# Fitting a minibinder around a proline

A proline flanked by leucines sits in a helical stretch of the target, a bacterial polymerase beta nucleotidyltransferase domain-containing protein. Its ring offers a nonpolar surface to a 73-residue minibinder. Every structure and effect described here comes from computer prediction, with no binding measured in the laboratory.

Target sequence: MNKKIKENLYHLIKERVVSGYDPRAIYIFGSFARGEETEMSDIDILIEKETDQKLPLRSSYVRSLLRGIAYPLDILVYTSKEINEKKNDQYSVVYNALVGGIKIYERQQSESSKE

Starting binder: MTLRELFEELAREDPRNAEMYMEMIELLEEYDEDDGGGESALDVELTDQMREIVADDIRENPRRWYRRLRRAQ

Structure prediction before any mutation:
């Protein structure tokens, strides 16, 4: 994929997900983040979001916000607690996103977040 | 309609993928057991809006939805 097109795509993903879902962070990972994507590759997206929603139900709403993006999207949503639990498991999706991924968005903490 | 009922409806609607929809139910049952035995995601009552969103997501690409469940394990 052309680098400029890829950067524009990441910006679009960020804009829509931030606007419609207000996550804490968004990561692109997998083959797209490594520059190894093919025509058949999904864009792998990990989203950090505080939610009481059951895990299997989280991604469908986010996908609806990204309607119209021509590329296949693979979207996973985890809470901060779930990410902390998995971040050191080198076989987890979370580890792959944190170590080899690109963080395209992180919510800026207010002054109170230092507390 | 619950998420379980949605999968059962999709299996009737799309017999070519019926085994996969039933496997999704099985995976979610296993996940719920690992999550401490509380409320099952399968028993969540979906609002009309969420039912439509989830159904459209699954219908668009059932194998993608299946792969996502497996990756989340």
């Amino acid at each position: 994929m052309n680098k400029k097109i890829k950067e524009n795509l990441y910006h679009l993903i960020k804009e829509r997900v931030v606007s419609g879902y207000d996550p804490r962070a968004i990561y692109i990972f997998g083959s797209f983040a490594r520059g190894e994507e093919t025509e058949m590759s999904d864009i792998d997206i990990l989203i950090e979001k505080e939610t009481d929603q059951k895990l299997p139900l989280r991604s469908s709403y986010v996908r609806s916000l990204l309607r119209g993006i021509a590329y296949p999207l693979d979207i996973l949503v985890y809470t901060s607690k779930e990410i902390n639990e998995k971040k050191n498991d080198q076989y987890s999706v979370v580890y792959n996103a944190l170590v080899g991924g690109i963080k395209i968005y992180e919510r800026q903490q207010s002054e109170s977040s230092k507390e | 309609m619950t998420l379980r009922e949605l999968f059962e409806e999709l299996a009737r609607e799309d017999p070519r993928n019926a085994e996969m929809y039933m496997e999704m139910i099985e995976l979610l049952e296993e996940y719920d057991e690992d999550d401490g035995g509380g409320e099952s995601a399968l028993d969540v009552e979906l609002t009309d809006q969420m039912r439509e969103i989830v159904a459209d997501d699954i219908r668009e690409n059932p194998r993608r939805w299946y792969r996502r469940l497996r990756r989340a394990q």

The binder's helix 4 lies against target Pro56, its helix 3 meets target Ser60, Tyr61 and Arg63, and a loop passes target Lys54. Each mutant is made from, and compared with, the best design so far, called the incumbent.

## Helices 3 and 4

Binder Arg67, in helix 4, forms a salt bridge with target Asp42. What does R67N do?

Predicted binding is about the same. Asn67 has no lasting contact with the target, which suggests that the salt bridge contributes little. The starting design remains the incumbent.

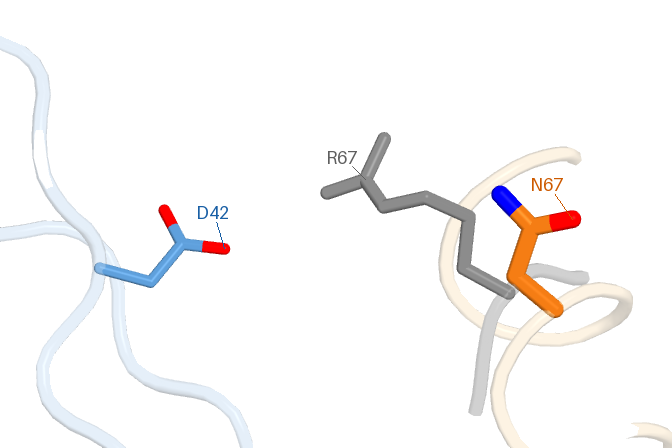
R67N near target Asp42, with the old side chain gray, the new one orange and target residues blue. The close-ups each come from a single predicted structure, whose polar contacts are dashed; a bond that most other predictions lack is treated as absent in the text.

Binder Asp57, in helix 3, lies against target Ser60, hydrogen-bonds to it and pairs with target Arg63. How does D57N fare?

It is predicted to impair binding and is dropped. The model cannot place this mutant on the target with confidence. Asparagine keeps the shape but removes the charge, so the attraction to Arg63 probably matters.

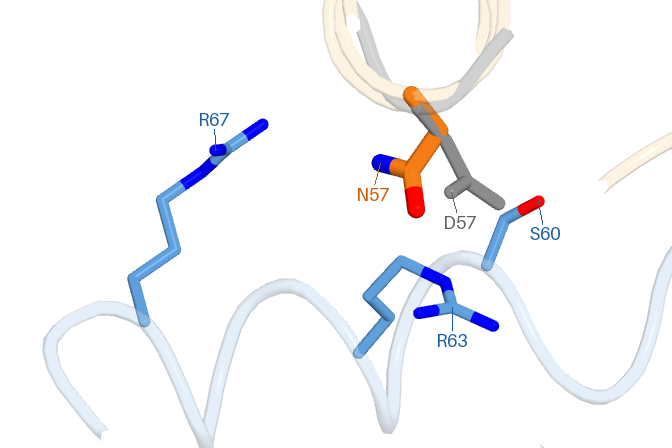
D57N with target Ser60, Arg63 and Arg67.

In helix 4, binder Leu69 rests on target Pro56. What follows from L69W?

Predicted binding hardly changes, and leucine stays. Trp69 meets the same proline and finds no other partner, so the extra bulk seems tolerated but unused.

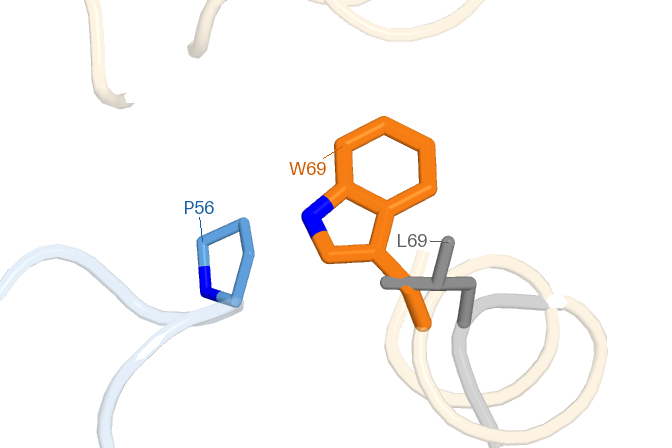
L69W beside target Pro56.

Binder Ala72, near the end of helix 4, only grazes target Leu55, Leu76 and Tyr78. What is the effect of A72M?

The mutation is predicted to improve binding, and this mutant becomes the incumbent. Met72 settles against target Leu55 and Pro56, probably covering nonpolar surface that alanine is too short to reach. Binder Arg68 also moves clear of the like-charged target Arg63.

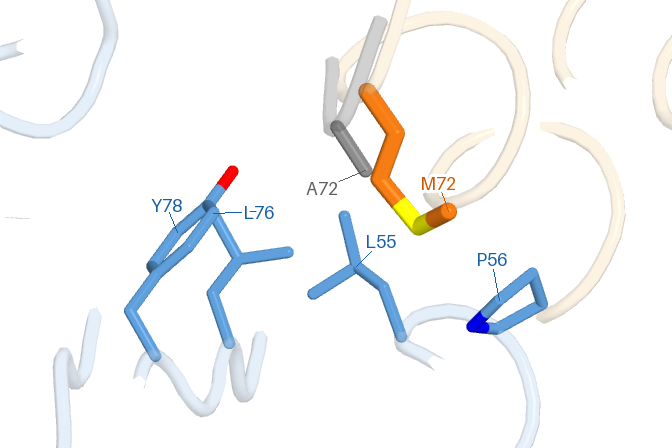
A72M among target Leu55, Pro56, Leu76 and Tyr78.

## The loop and helix 4

Binder Glu39, in the loop, hydrogen-bonds through its backbone to target Lys54. Does E39D make a difference?

Binding is predicted to stay much as it is, and glutamate is retained. Asp39 makes the same bond, as is reasonable for an interaction that does not use the side chain.

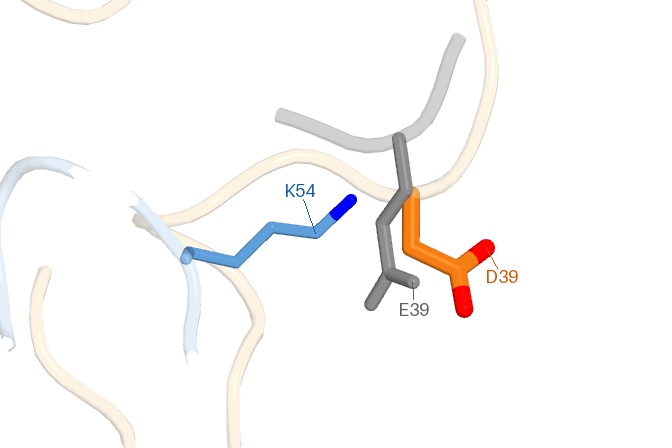
E39D next to target Lys54.

Binder Arg71, in helix 4, forms salt bridges with target Asp44 and Asp74. What happens with R71A?

This mutant is predicted to improve binding and takes over as the incumbent. Ala71 makes no persistent contact, while binder Trp65 loses its hydrogen bond to target Ser60 and binder Arg68 leaves target Ser59. These losses do not explain the gain. Possibly the salt bridges fail to repay the cost of immobilizing arginine and stripping water from the charges.

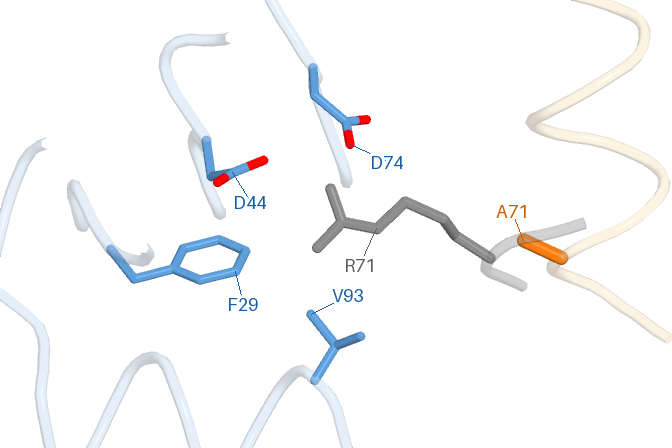
R71A with target Phe29, Asp44, Asp74 and Val93.

Also in helix 4, binder Arg64 lies against target Arg63 despite their like charges, and binder Leu69 now just brushes target Pro56. What comes of R64N+L69V?

Together they are predicted to impair binding, and neither is kept. Asn64 scarcely reaches Arg63, Val69 has no stable contact, and binder Arg68 loses its hydrogen bond to the Pro56 backbone. Lost packing, or valine's poor fit to a helix, may outweigh any relief of repulsion, but the two mutations cannot be judged separately.

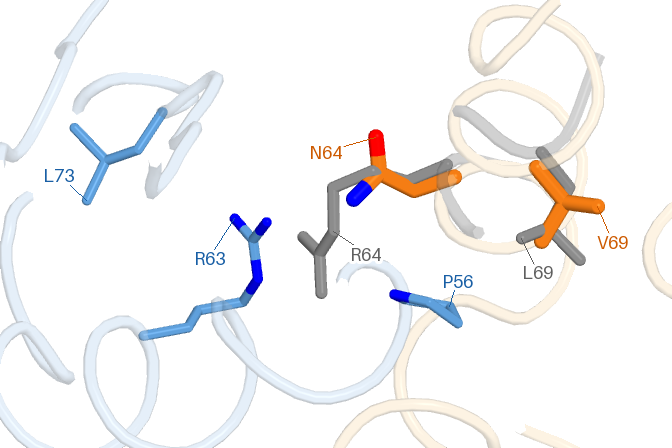
R64N+L69V with target Pro56, Arg63 and Leu73.

Binder Trp65, in helix 4, has only glancing contact with target Pro56 and Ser60 in this incumbent. How does W65F compare?

It is predicted to impair binding severely and is rejected. Phe65 skims the same residues, while binder Arg68 loses its bond to the Pro56 backbone and nears target Arg63. The contacts at position 65 do not account for so large an effect; the bigger ring may help to position helix 4.

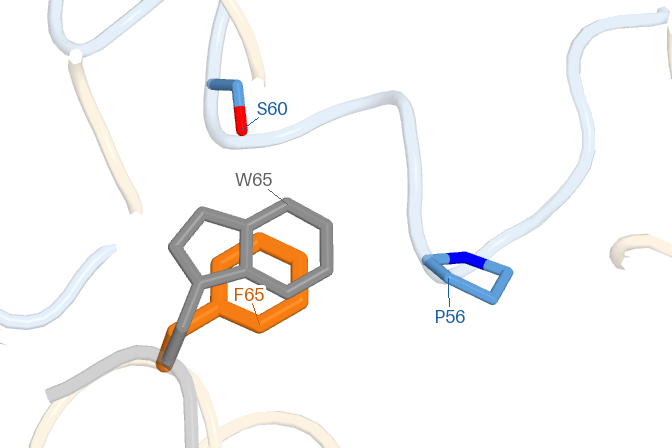
W65F beside target Pro56 and Ser60.

Binder Met72 sits against target Pro56. What does M72I do?

The swap is predicted to impair binding, so methionine stays. Ile72 touches both Leu55 and Pro56 of the target, leaving no missing contact to blame. Its stiff, beta-branched side chain may suit this helical position less well than flexible methionine.

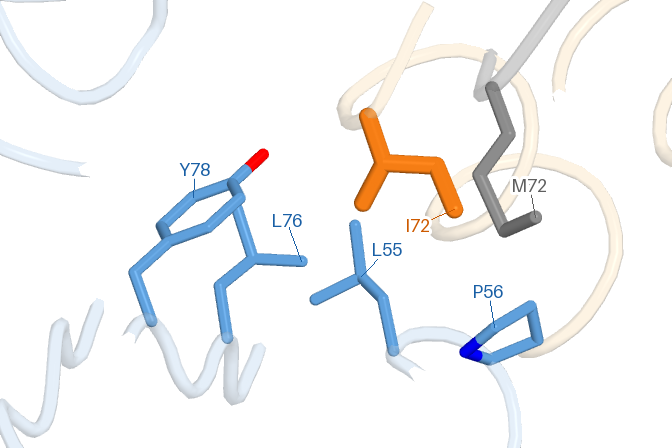
M72I among target Leu55, Pro56, Leu76 and Tyr78.

## Around target Lys54 and Leu57

Binder Leu3, in helix 1, presses on target Leu57, while binder Met50, in helix 3, lightly touches target Gln53 and Leu57. What is the result of L3I+M50I?

The pair is predicted to impair binding greatly and is discarded. No reliable binding arrangement emerges. Branching close to the backbone could disturb the helices or their fit around Leu57, and either mutation might be responsible.

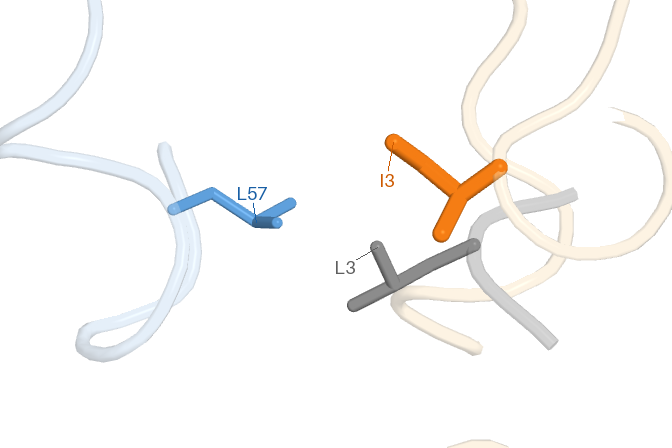
L3I beside target Leu57.

Binder Gly37, in the loop, has no regular partner on the target, and binder Arg68, in helix 4, hydrogen-bonds to the backbone of target Pro56. How does G37S+R68M fare?

The combination is predicted to improve binding and becomes the incumbent. Ser37 hydrogen-bonds to target Lys54, binder Glu39 now rests against that lysine too, and Met68 covers Pro56. A polar partner for the lysine and a nonpolar one for the proline both make chemical sense, though neither mutation is tested alone.

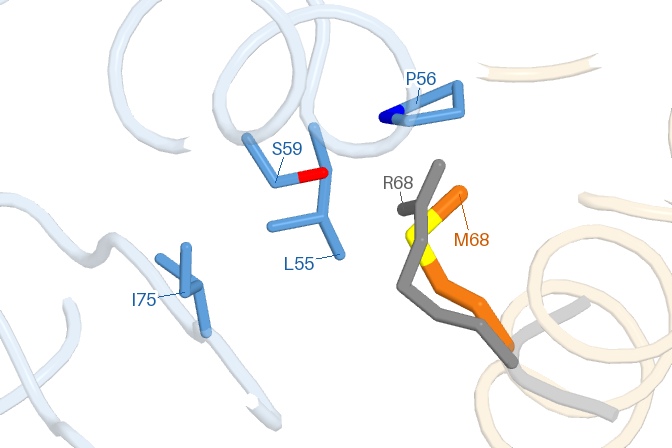
R68M with target Leu55, Pro56, Ser59 and Ile75.

Neither binder Glu52, in helix 3, nor binder Ala71, in helix 4, keeps in contact with the target. What happens with E52R+A71R?

This mutant is predicted to impair binding and is set aside. Arg52 finds no partner, while Arg71 regains its salt bridges to target Asp44 and Asp74. Binder Arg67 also pairs with target Asp42 and Asp74, but binder Glu39 no longer lies against target Lys54. The result agrees with R71A in suggesting little reward from these aspartates, although E52R may share the blame.

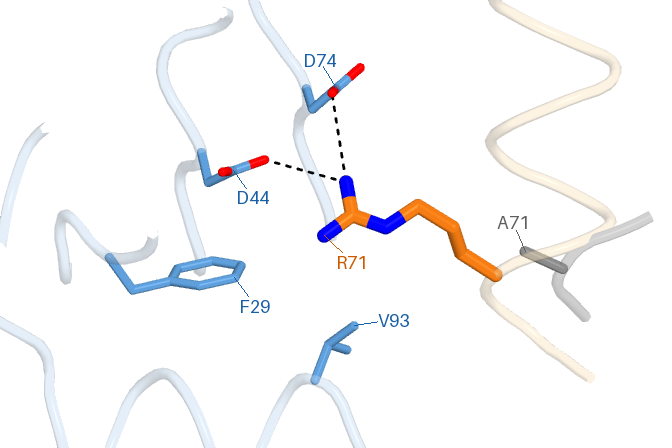
A71R with target Phe29, Asp44, Asp74 and Val93.

Binder Val54, in helix 3, sits at the fringe of target Leu57 and Ser60. What is the effect of V54F?

It is predicted to impair binding, and valine remains. Phe54 makes fuller contact with both residues, and binder Tyr31 and Asp32 engage target Lys54. However, binder Leu3 comes away from target Leu57, Ala41 from target Pro56, and the side of Glu39 from target Lys54. The ring probably crowds an existing fit.

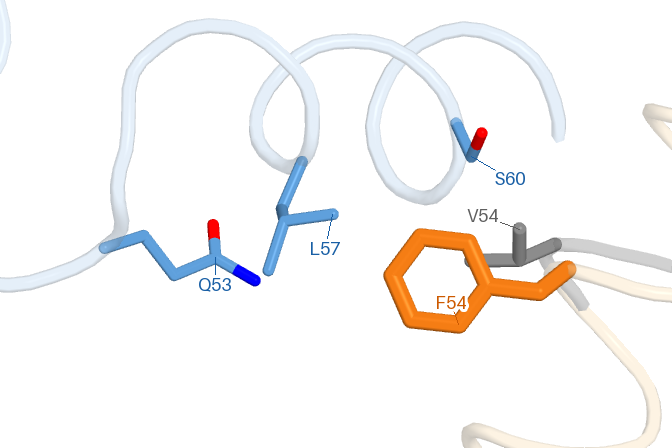
V54F with target Gln53, Leu57 and Ser60.

Binder Phe7, in helix 1, makes no sustained target contact, while binder Val44, in a loop, leans on target Leu57. What follows from F7V+V44T?

The mutations are predicted to impair binding sharply and are not carried forward. Val7 remains off the interface, and Thr44 still meets Leu57. Binder Tyr31 gains contacts with target Leu55 and Pro56, while Glu39 loses its packing against target Lys54. Shrinking phenylalanine may loosen the binder's core, or threonine's hydroxyl may sit poorly against leucine; this mutant cannot distinguish the two.

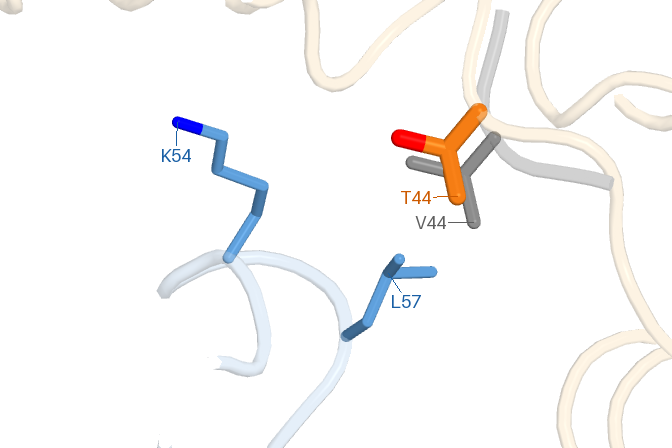
V44T near target Lys54 and Leu57.

## Helix 4 against target Pro56

With Met68 in place, binder Trp65 sits squarely against target Pro56. What does W65F do in this setting?

Here too it is predicted to impair binding severely, and tryptophan is kept. Phe65 only grazes target Pro56 and Ser60, and new contacts from binder Tyr31, Arg67 and Leu69 do not compensate. Both backgrounds point to a need for the larger ring, perhaps to cover the proline and brace the helix.

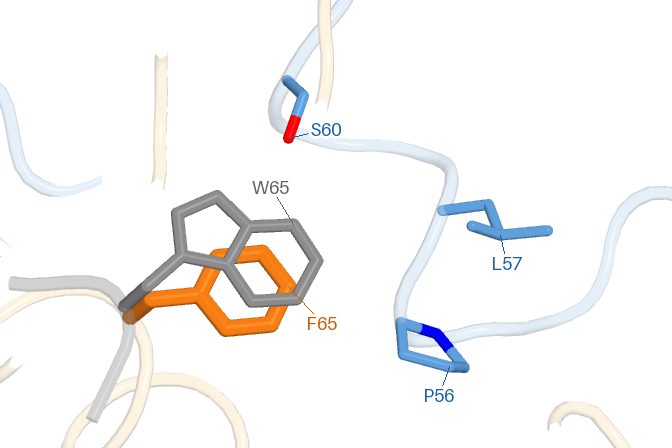
W65F with target Pro56, Leu57 and Ser60.

Binder Met72 now rests on both Leu55 and Pro56 of the target. How does M72I fare here?

It is again predicted to impair binding, leaving the incumbent in place. Ile72 keeps both contacts, and binder Trp65 gains a hydrogen bond to target Ser60. The contacts do not explain the decline, so side-chain shape remains the likely cause.

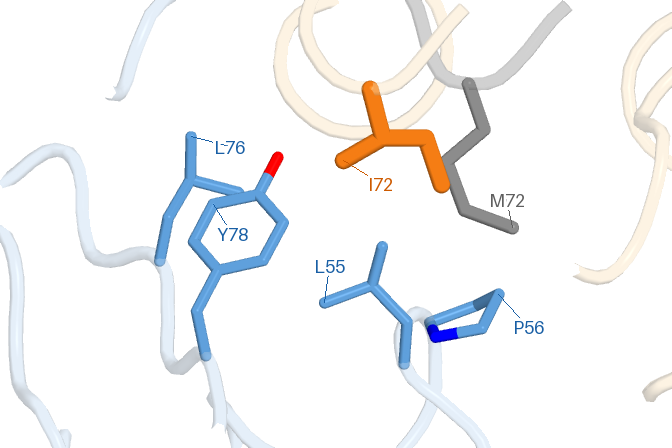
M72I with target Leu55, Pro56, Leu76 and Tyr78.

## What this target wants from a binder

The best design overall carries G37S+R68M+R71A+A72M. It is predicted to improve binding greatly over the start, and its interface is modelled with confidence.

Final binder: MTLRELFEELAREDPRNAEMYMEMIELLEEYDEDDGSGESALDVELTDQMREIVADDIRENPRRWYRMLRAMQ

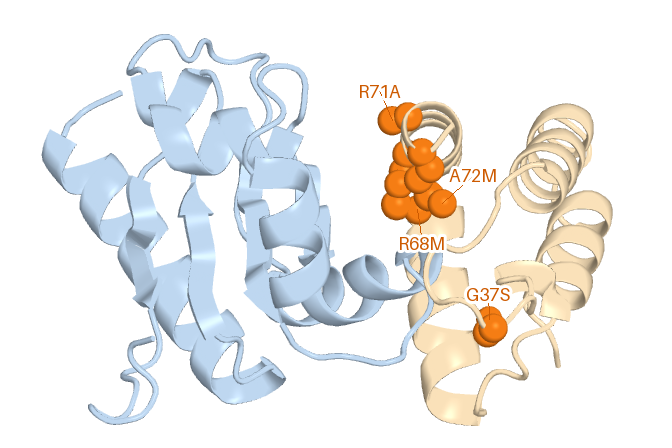
The whole final complex, with the target pale blue, the binder pale orange and side chains that differ from the start as orange spheres.

The predictions favor nonpolar cover for target Leu55, Pro56 and Leu57. Around the proline, that means a large tryptophan at binder position 65 and a flexible methionine at 72, joined by Leu28, Ala41 and Met68. Binder Leu3, Val44 and Leu46 enclose target Leu57, and binder Ile53 lies on target Ser60 and Tyr61.

At the polar edges, the predictions favor a negative charge at binder position 57, facing target Ser60 and Arg63. Target Lys54 is met by a polar, acidic loop that includes binder Glu33, Asp35, Ser37 and Glu39. Ser37 and Met68 are supported only as a pair.

The predictions argue against neutralizing binder Asp57, shrinking Trp65, or placing isoleucine at 72, phenylalanine at 54 or arginine at 71. Salt bridges to target Asp42, Asp44 and Asp74 bring no evident predicted benefit, and the paired results urge caution with beta-branched replacements in the binder's helices.